The target is reactive intermediate/imine deaminase.

Target sequence: MKKVYSTDQAPAAIGPYSQAVEVDNTLYISGQIPLNPETMEVVGDSIEGQTHQVMKNVGAILKEAGLDYTNLVKTTILLDSMEDFATVNDIYASYLEEPYPTRAAFEVSRLPKDVKVEIEGIAKRA

Starting minibinder sequence: GREFSFISNQGKLYTVLATETEKDHWLLRVLDENGNQVRPYKAVLPMDDDAEFAATVADVLRRELQ

Predicted structure:
């Protein structure tokens, strides 16, 4: 049986998906894009600002489930340009502690609202 | 390099030719069933296991090739 998590501290789910779903102590977090959860607008066009907002959105969803970043076991980073990878990596790492989740990053053709970064994750309840 | 195939959500066969351009950085050339190159993709993929590599790439490409 799946448990749905929702918080207004992350962008609202607009469509047929949940912010996060938990099954058997594993939390599946929908891909987060850099929307301000209050305005639902993209936070600006810098990769730095967008990455910070994405990580904050992920963190808010984790907190709603009673978890934090240390519970992440896997992340997938989607980028509109691989030229941004080093910057995204540095900021992403600043929210985490060792041991890090497994991670893949991909350059994709187009992200929602033409944002520069999207991060999805899987977390495990201890 | 690595080479593998997968079936899209629409039942189409694709072949991926992966070339490591620098440590963990990959250029993924994707060919359709007729051998025509679709679009190349760039990725950072640290896994050494061929099956895990192929599964990870196929999962993302199924979303991209809708």
């Amino acid at each position: 049986m799946k448990k749905v998590y929702s918080t207004d501290q992350a962008p609202a789910a607009i469509g047929p998906y949940s912010q996060a779903v938990e099954v058997d102590n594993t939390l599946y977090i929908s891909g987060q894009i850099p929307l301000n959860p209050e305005t639902m607008e993209v936070v600006g066009d810098s990769i730095e600002g967008q990455t910070h907002q994405v990580m904050k959105n992920v963190g808010a969803i984790l907190k709603e489930a009673g978890l934090d970043y240390t519970n992440l076991v896997k992340t997938t980073i989607l980028l509109d340009s691989m030229e941004d990878f080093a910057t995204v990596n540095d900021i992403y790492a600043s929210y985490l502690e060792e041991p890090y989740p497994t991670r893949a990053a991909f350059e994709v053709s187009r992200l929602p609202k033409d944002v520069k970064v999207e991060i999805e994750g899987i977390a495990k309840r201890a | 390099g690595r080479e593998f195939s997968f079936i899209s959500n629409q039942g189409k066969l694709y072949t991926v030719l992966a070339t490591e351009t620098e440590k963990d950085h990959w250029l993924l050339r994707v060919l359709d069933e007729n051998g025509n190159q679709v679009r190349p993709y760039k990725a950072v993929l640290p896994m050494d296991d061929d099956a895990e590599f192929a599964a990870t790439v196929a999962d993302v490409l199924r979303r991209e090739l809708q």

All structures here were computed, and every effect on binding is a prediction drawn from them, not a measurement.

## Variant 1: T19V/E64Q

Binder Thr19, in strand 2, had no lasting target contact, while Glu64, in the helix, lay against target Val108 and hydrogen-bonded to Ser109. As far as predicted binding went, T19V/E64Q was neutral, and the starting design remained the incumbent. Val19 made no contact, Gln64 kept only Val108, and binder Asp59 came near the like-charged target Glu120. The hydrogen bonds from position 64 appeared dispensable.

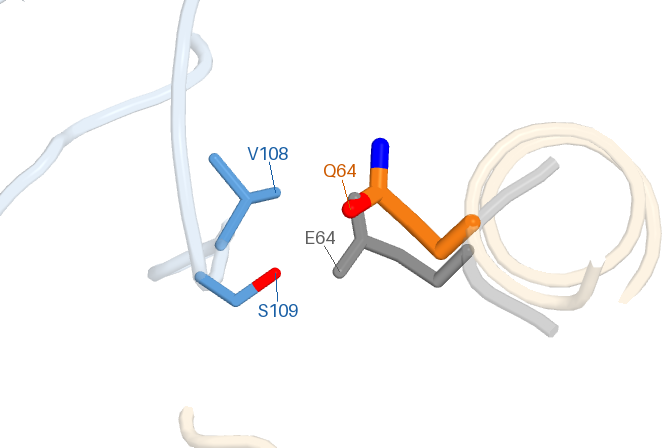
E64Q beside target Val108 and Ser109, with the old side chain gray, the new one orange and target residues blue. Here and below, any dashes link polar atoms that lie close in one sampled model; the description keeps to bonds found in a majority of the models.

## Variant 2: V60F

Val60, in the binder's helix, rested on target Phe106. With V60F, the binder was predicted to outperform the incumbent, and replaced it. The ring reached target Leu78 and Val108 as well as Phe106. Fuller coverage of this hydrophobic patch probably outweighed the packing lost by binder Thr56, Val57 and Glu64.

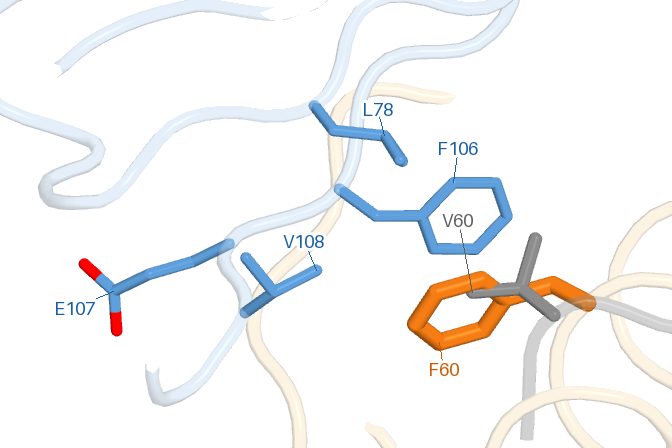
V60F with target Leu78, Phe106 and Val108.

## Variant 3: T56F

Binder Thr56, a helical turn earlier, grazed target Lys74, Ala104 and Phe106. The computed outcome of T56F was a large loss. Phe56 settled against Lys74 and Ala104, which did not explain the drop, though the ring may have been too bulky for the space.

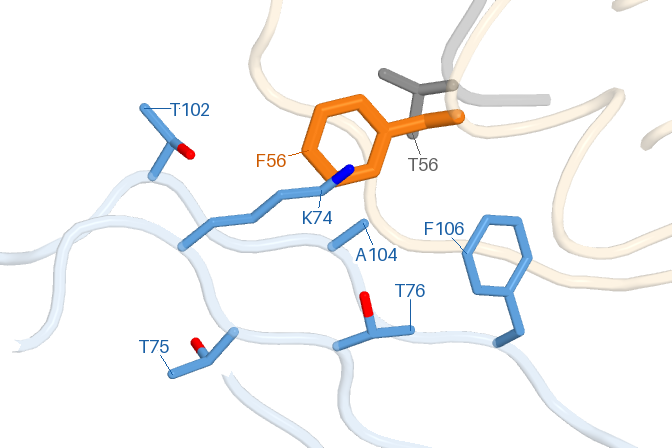
T56F near target Lys74, Ala104 and Phe106.

## Variant 4: D59E/E64R

In the binder's helix, Asp59 had no stable partner and Glu64 now only brushed target Val108. Put simply, D59E/E64R was predicted to tighten binding, and both mutations were kept. Glu59 formed a salt bridge with target Lys74, plausibly through its longer reach, and Arg64 leaned on Val108. Neither mutation was tested alone.

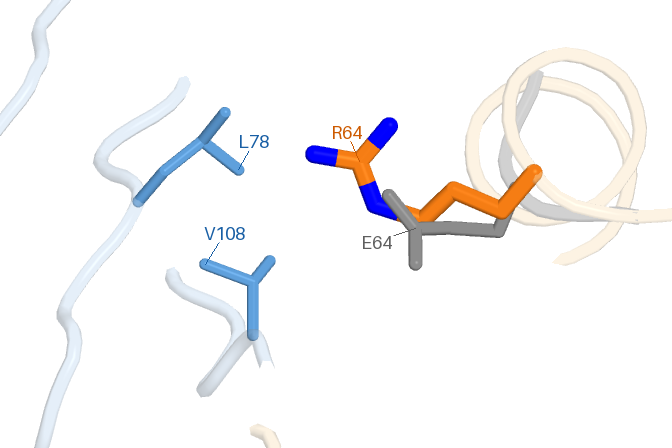
E64R with target Leu78 and Val108.

## Variant 5: L28F/R39L

Binder Leu28, in strand 3, touched target Phe106, and the binder's loop residue Arg39 lay against target Ser109 and hydrogen-bonded to it. For modelled binding, L28F/R39L was strongly detrimental. Phe28 still met Phe106, while Leu39 hardly reached Ser109. Crowding by the ring or the missing hydrogen bond could have been responsible.

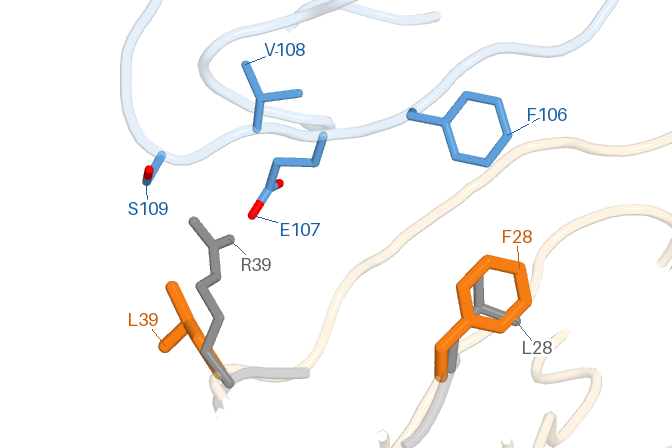
L28F/R39L with target Phe106 through Ser109.

## Variant 6: F60V

Binder Phe60 covered target Leu78, Phe106 and Val108. With the reversion F60V, the binder underperformed the incumbent in the prediction. Val60 reached only Phe106, and the binder's Glu59 salt bridge disappeared. Binder Val57 regained Phe106 and Arg64 hydrogen-bonded to the backbone of target Arg110, but these apparently could not replace the ring.

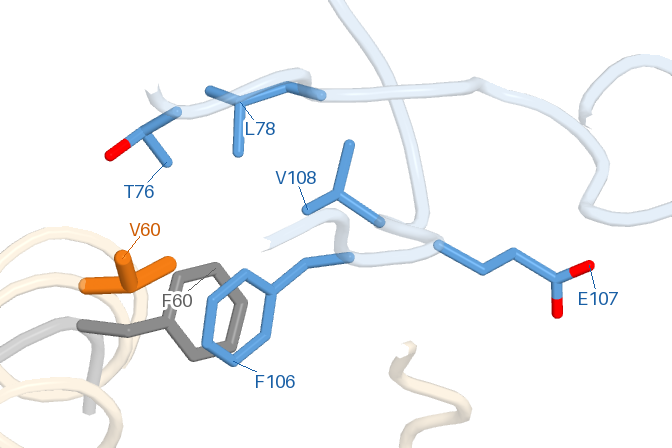
F60V with target Leu78, Phe106 and Val108.

## Variant 7: L28P/A43N

Binder Leu28 and Ala43, in strands 3 and 4, both met target Phe106. The predicted result of L28P/A43N was a large loss. The binder could not be placed reliably, leaving its contacts unknown. Proline may have disrupted the sheet, or polar asparagine may have suited the aromatic surface poorly.

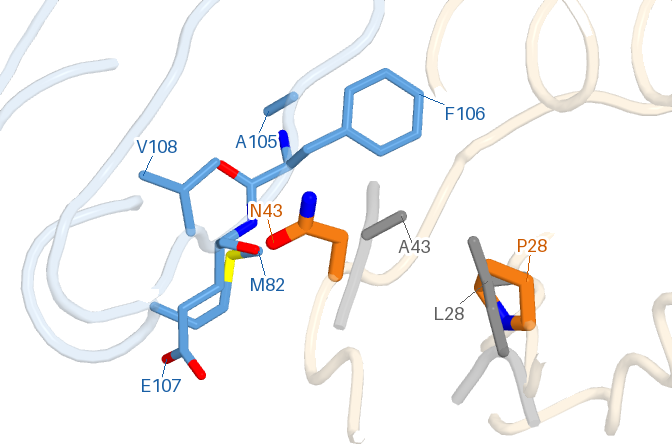
L28P/A43N overlaid on the incumbent's pose, near target Ala105, Phe106 and Glu107.

## Variant 8: R64M

Arg64, late in the binder's helix, lay against target Val108. R64M was expected to leave the binder sticking about as before, so arginine stayed. Met64 only skimmed Val108, binder Leu28 left target Phe106, and binder Arg39 let go of target Ser109. None of these contacts seemed essential.

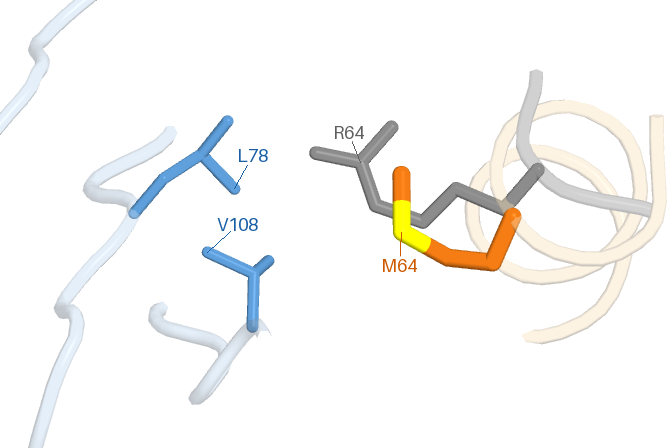
R64M with target Leu78 and Val108.

## Variant 9: Y41I/F60R

Binder Tyr41, in strand 4, grazed target Glu107, while Phe60 occupied the hydrophobic patch. Where predicted binding was concerned, Y41I/F60R was highly detrimental. No dependable bound arrangement emerged. Placing a charge against target Leu78, Phe106 and Val108 was the likelier cause, although Y41I could have contributed.

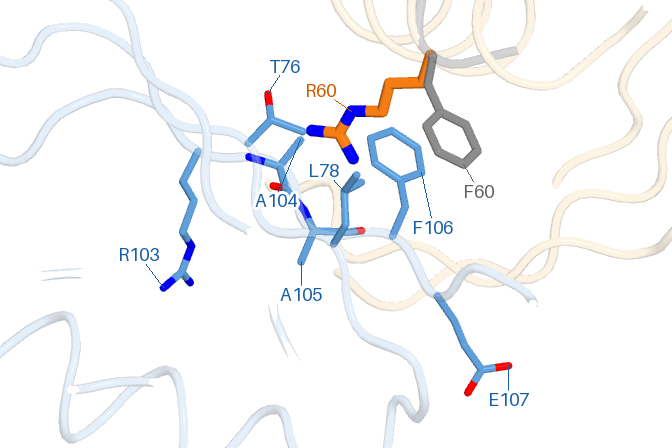
F60R overlaid on the incumbent's pose, near target Thr76, Leu78 and Phe106.

## Variant 10: H25F/Q37E

Binder His25, in strand 3, lightly touched target Phe85, and Gln37, in a binder loop, had no lasting contact. With H25F/Q37E, the binder was computed to outperform the incumbent and took its place. Phe25 packed against target Met82 and Phe85, while Glu37 stayed unengaged. This suggested a gain from covering a second hydrophobic patch, though H25F was not isolated.

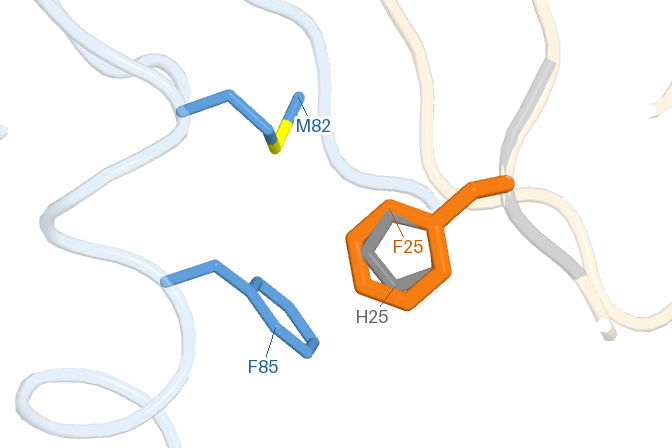
H25F with target Met82 and Phe85.

## Variant 11: K42Q

Binder Lys42, in strand 4, lay against target Met82 and Glu107 and paired with the Glu107 backbone. The outcome of K42Q for modelled engagement was a large loss. Gln42 kept its Glu107 contacts and added a hydrogen bond there, but lost Met82; binder Arg64 gained packing against target Val108. Lysine's long hydrocarbon stem probably mattered, as perhaps did its positive charge near the glutamate.

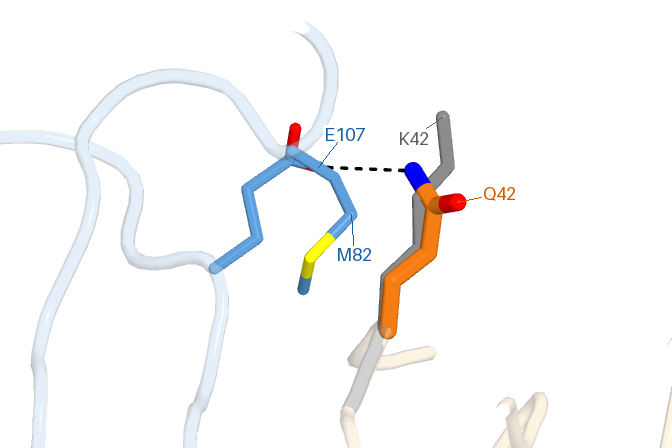
K42Q with target Met82 and Glu107.

## Variant 12: R39M/E59G

Binder Arg39 hydrogen-bonded to target Ser109, and binder Glu59 bridged to target Lys74. In short, R39M/E59G was predicted to loosen binding. Neither replacement held a target contact. Since variant 8 had tolerated losing the Arg39 bond, the missing salt bridge or a helix destabilized by glycine seemed the likelier cause.

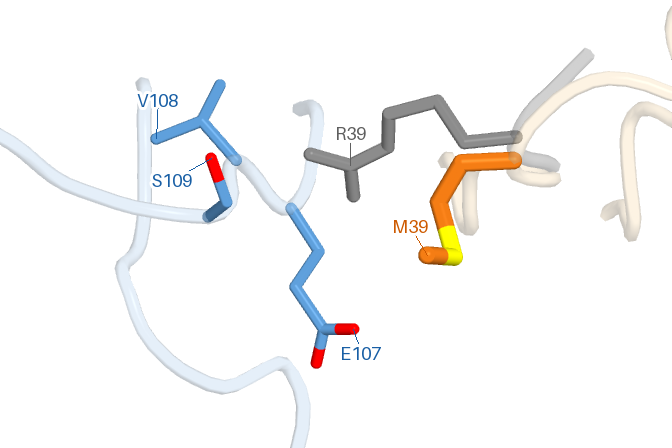
R39M near target Glu107, Val108 and Ser109.

## Variant 13: P46D

Binder Pro46, in the loop after strand 4, made only glancing contact with target Arg103. For predicted binding, P46D was beneficial, and it was carried forward. Asp46 formed a salt bridge with Arg103, which presumably more than repaid binder Leu45's lost contact with target Phe106.

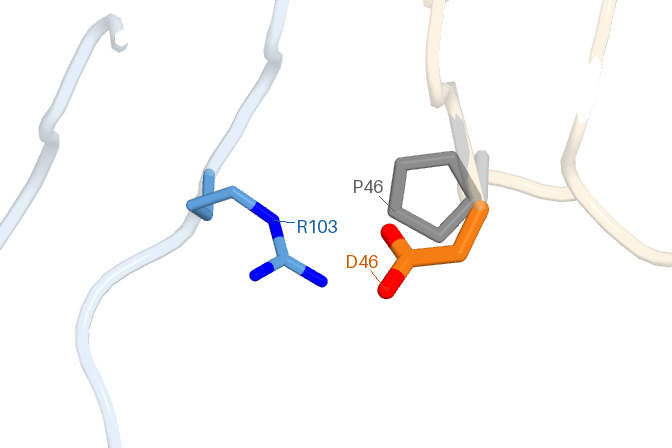
P46D beside target Arg103.

## Variant 14: F60H/R63N

In the binder's helix, Phe60 spanned its hydrophobic patch and Arg63 formed a salt bridge with target Glu120. Modelled with F60H/R63N, the binder fell short of the incumbent. His60 touched only target Phe106, Asn63 had no partner, and binder Leu28 and Arg39 lost their contacts. The smaller, more polar ring and the lost charge pair may both have cost something.

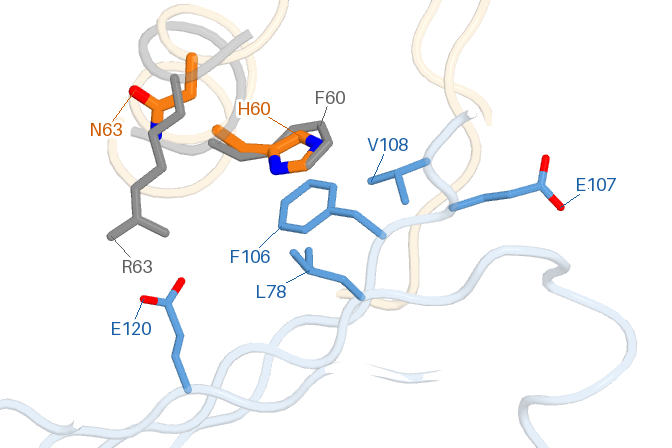
F60H/R63N with target Leu78, Phe106, Val108 and Glu120.

## Variant 15: L45G

The binder's loop residue Leu45 rested on target Ala104. The computed effect of L45G on engagement was a loss. Gly45 held no contact, so the mutation likely uncovered nonpolar surface and may also have loosened the loop.

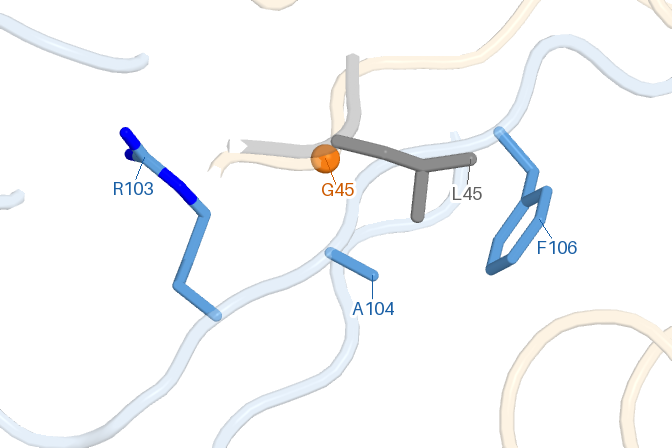
L45G near target Arg103, Ala104 and Phe106.

## Variant 16: K42A/A43Q

In binder strand 4, Lys42 engaged target Met82 and Glu107, and Ala43 sat against target Phe106. Put plainly, K42A/A43Q was expected to make the binder stick far less tightly. Its position on the target was too uncertain to assign contacts. Removing the lysine side chain or pushing a larger polar group against Phe106 could have upset the strand pairing.

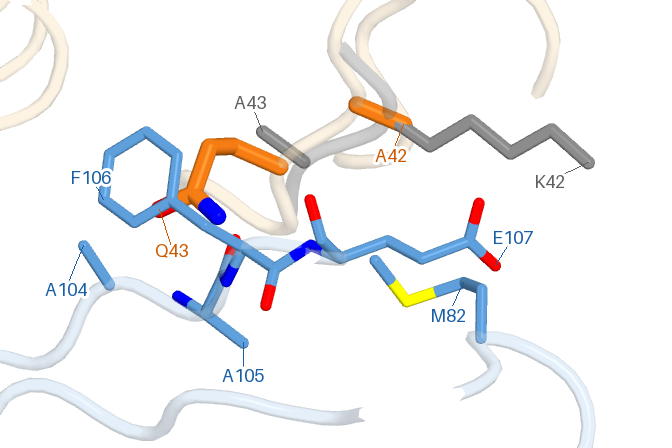
K42A/A43Q overlaid on the incumbent's pose, near target Met82, Phe106 and Glu107.

## Variant 17: K42H/F60I

Binder Lys42 touched target Met82 and Glu107, while binder Phe60 touched target Leu78, Phe106 and Val108. In terms of predicted binding, K42H/F60I was severely detrimental. His42 kept Glu107 but lost Met82, and Ile60 met target Thr76 and Phe106 but neither Leu78 nor Val108. Binder Leu45 and Thr56 gained Phe106, but Asp46 lost its salt bridge and Glu59 approached the like-charged target Glu120. Earlier single mutations at 42 and 60 suggested that both changes contributed.

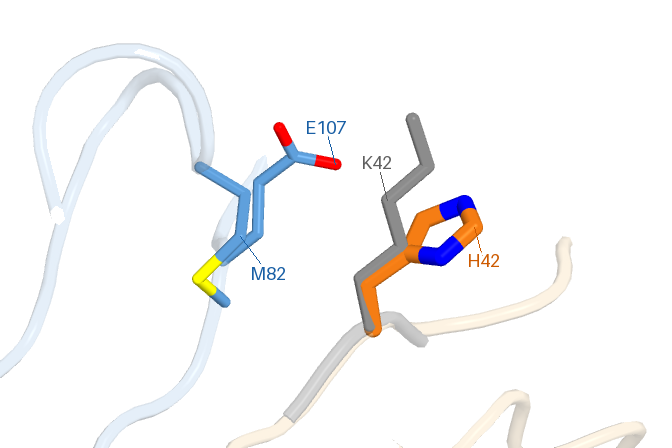
K42H with target Met82 and Glu107.

## The resulting design and the target's preferences

The best design was variant 13, which carried H25F/Q37E/P46D/D59E/V60F/E64R. It was predicted to bind far better than the start, with a confidently modelled interface.

Final sequence: GREFSFISNQGKLYTVLATETEKDFWLLRVLDENGNEVRPYKAVLDMDDDAEFAATVAEFLRRRLQ

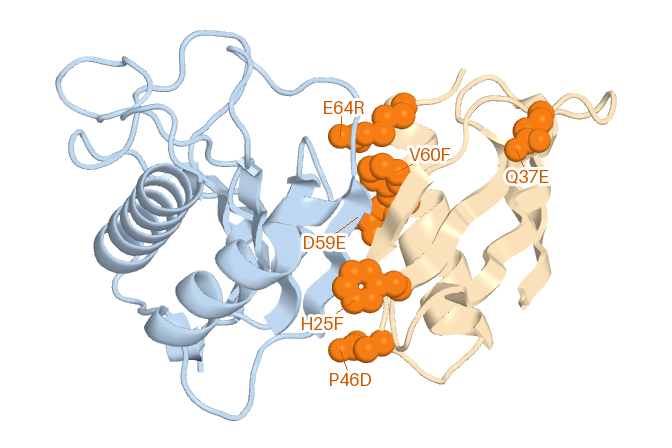
The final complex, with the target pale blue, the binder pale orange and side chains that differ from the start as orange spheres.

The predictions favored a binder strand whose backbone paired, at positions 42 and 44, with target Glu107 and Ala105, flanked by hydrophobic packing. On one side, binder Phe60 covered target Leu78, Phe106 and Val108, with binder Leu28 and the small Ala43 also meeting Phe106 and binder Leu45 covering target Ala104. On the other, binder Phe25 and Val44 covered target Met82 and Phe85, and the long binder Lys42 also reached Met82. Complementary charges surrounded this core: binder Asp46, Glu59 and Arg63 paired with target Arg103, Lys74 and Glu120, respectively, though only Asp46 was tested alone.

Binder position 64 tolerated several side chains. The predictions disfavored replacing Lys42 or Phe60, a bulky ring at 56 and glycine at 45. On the weaker evidence of paired mutations, they also disfavored proline or phenylalanine at 28, larger polar residues at 43, and removing the charges at 59 and 63.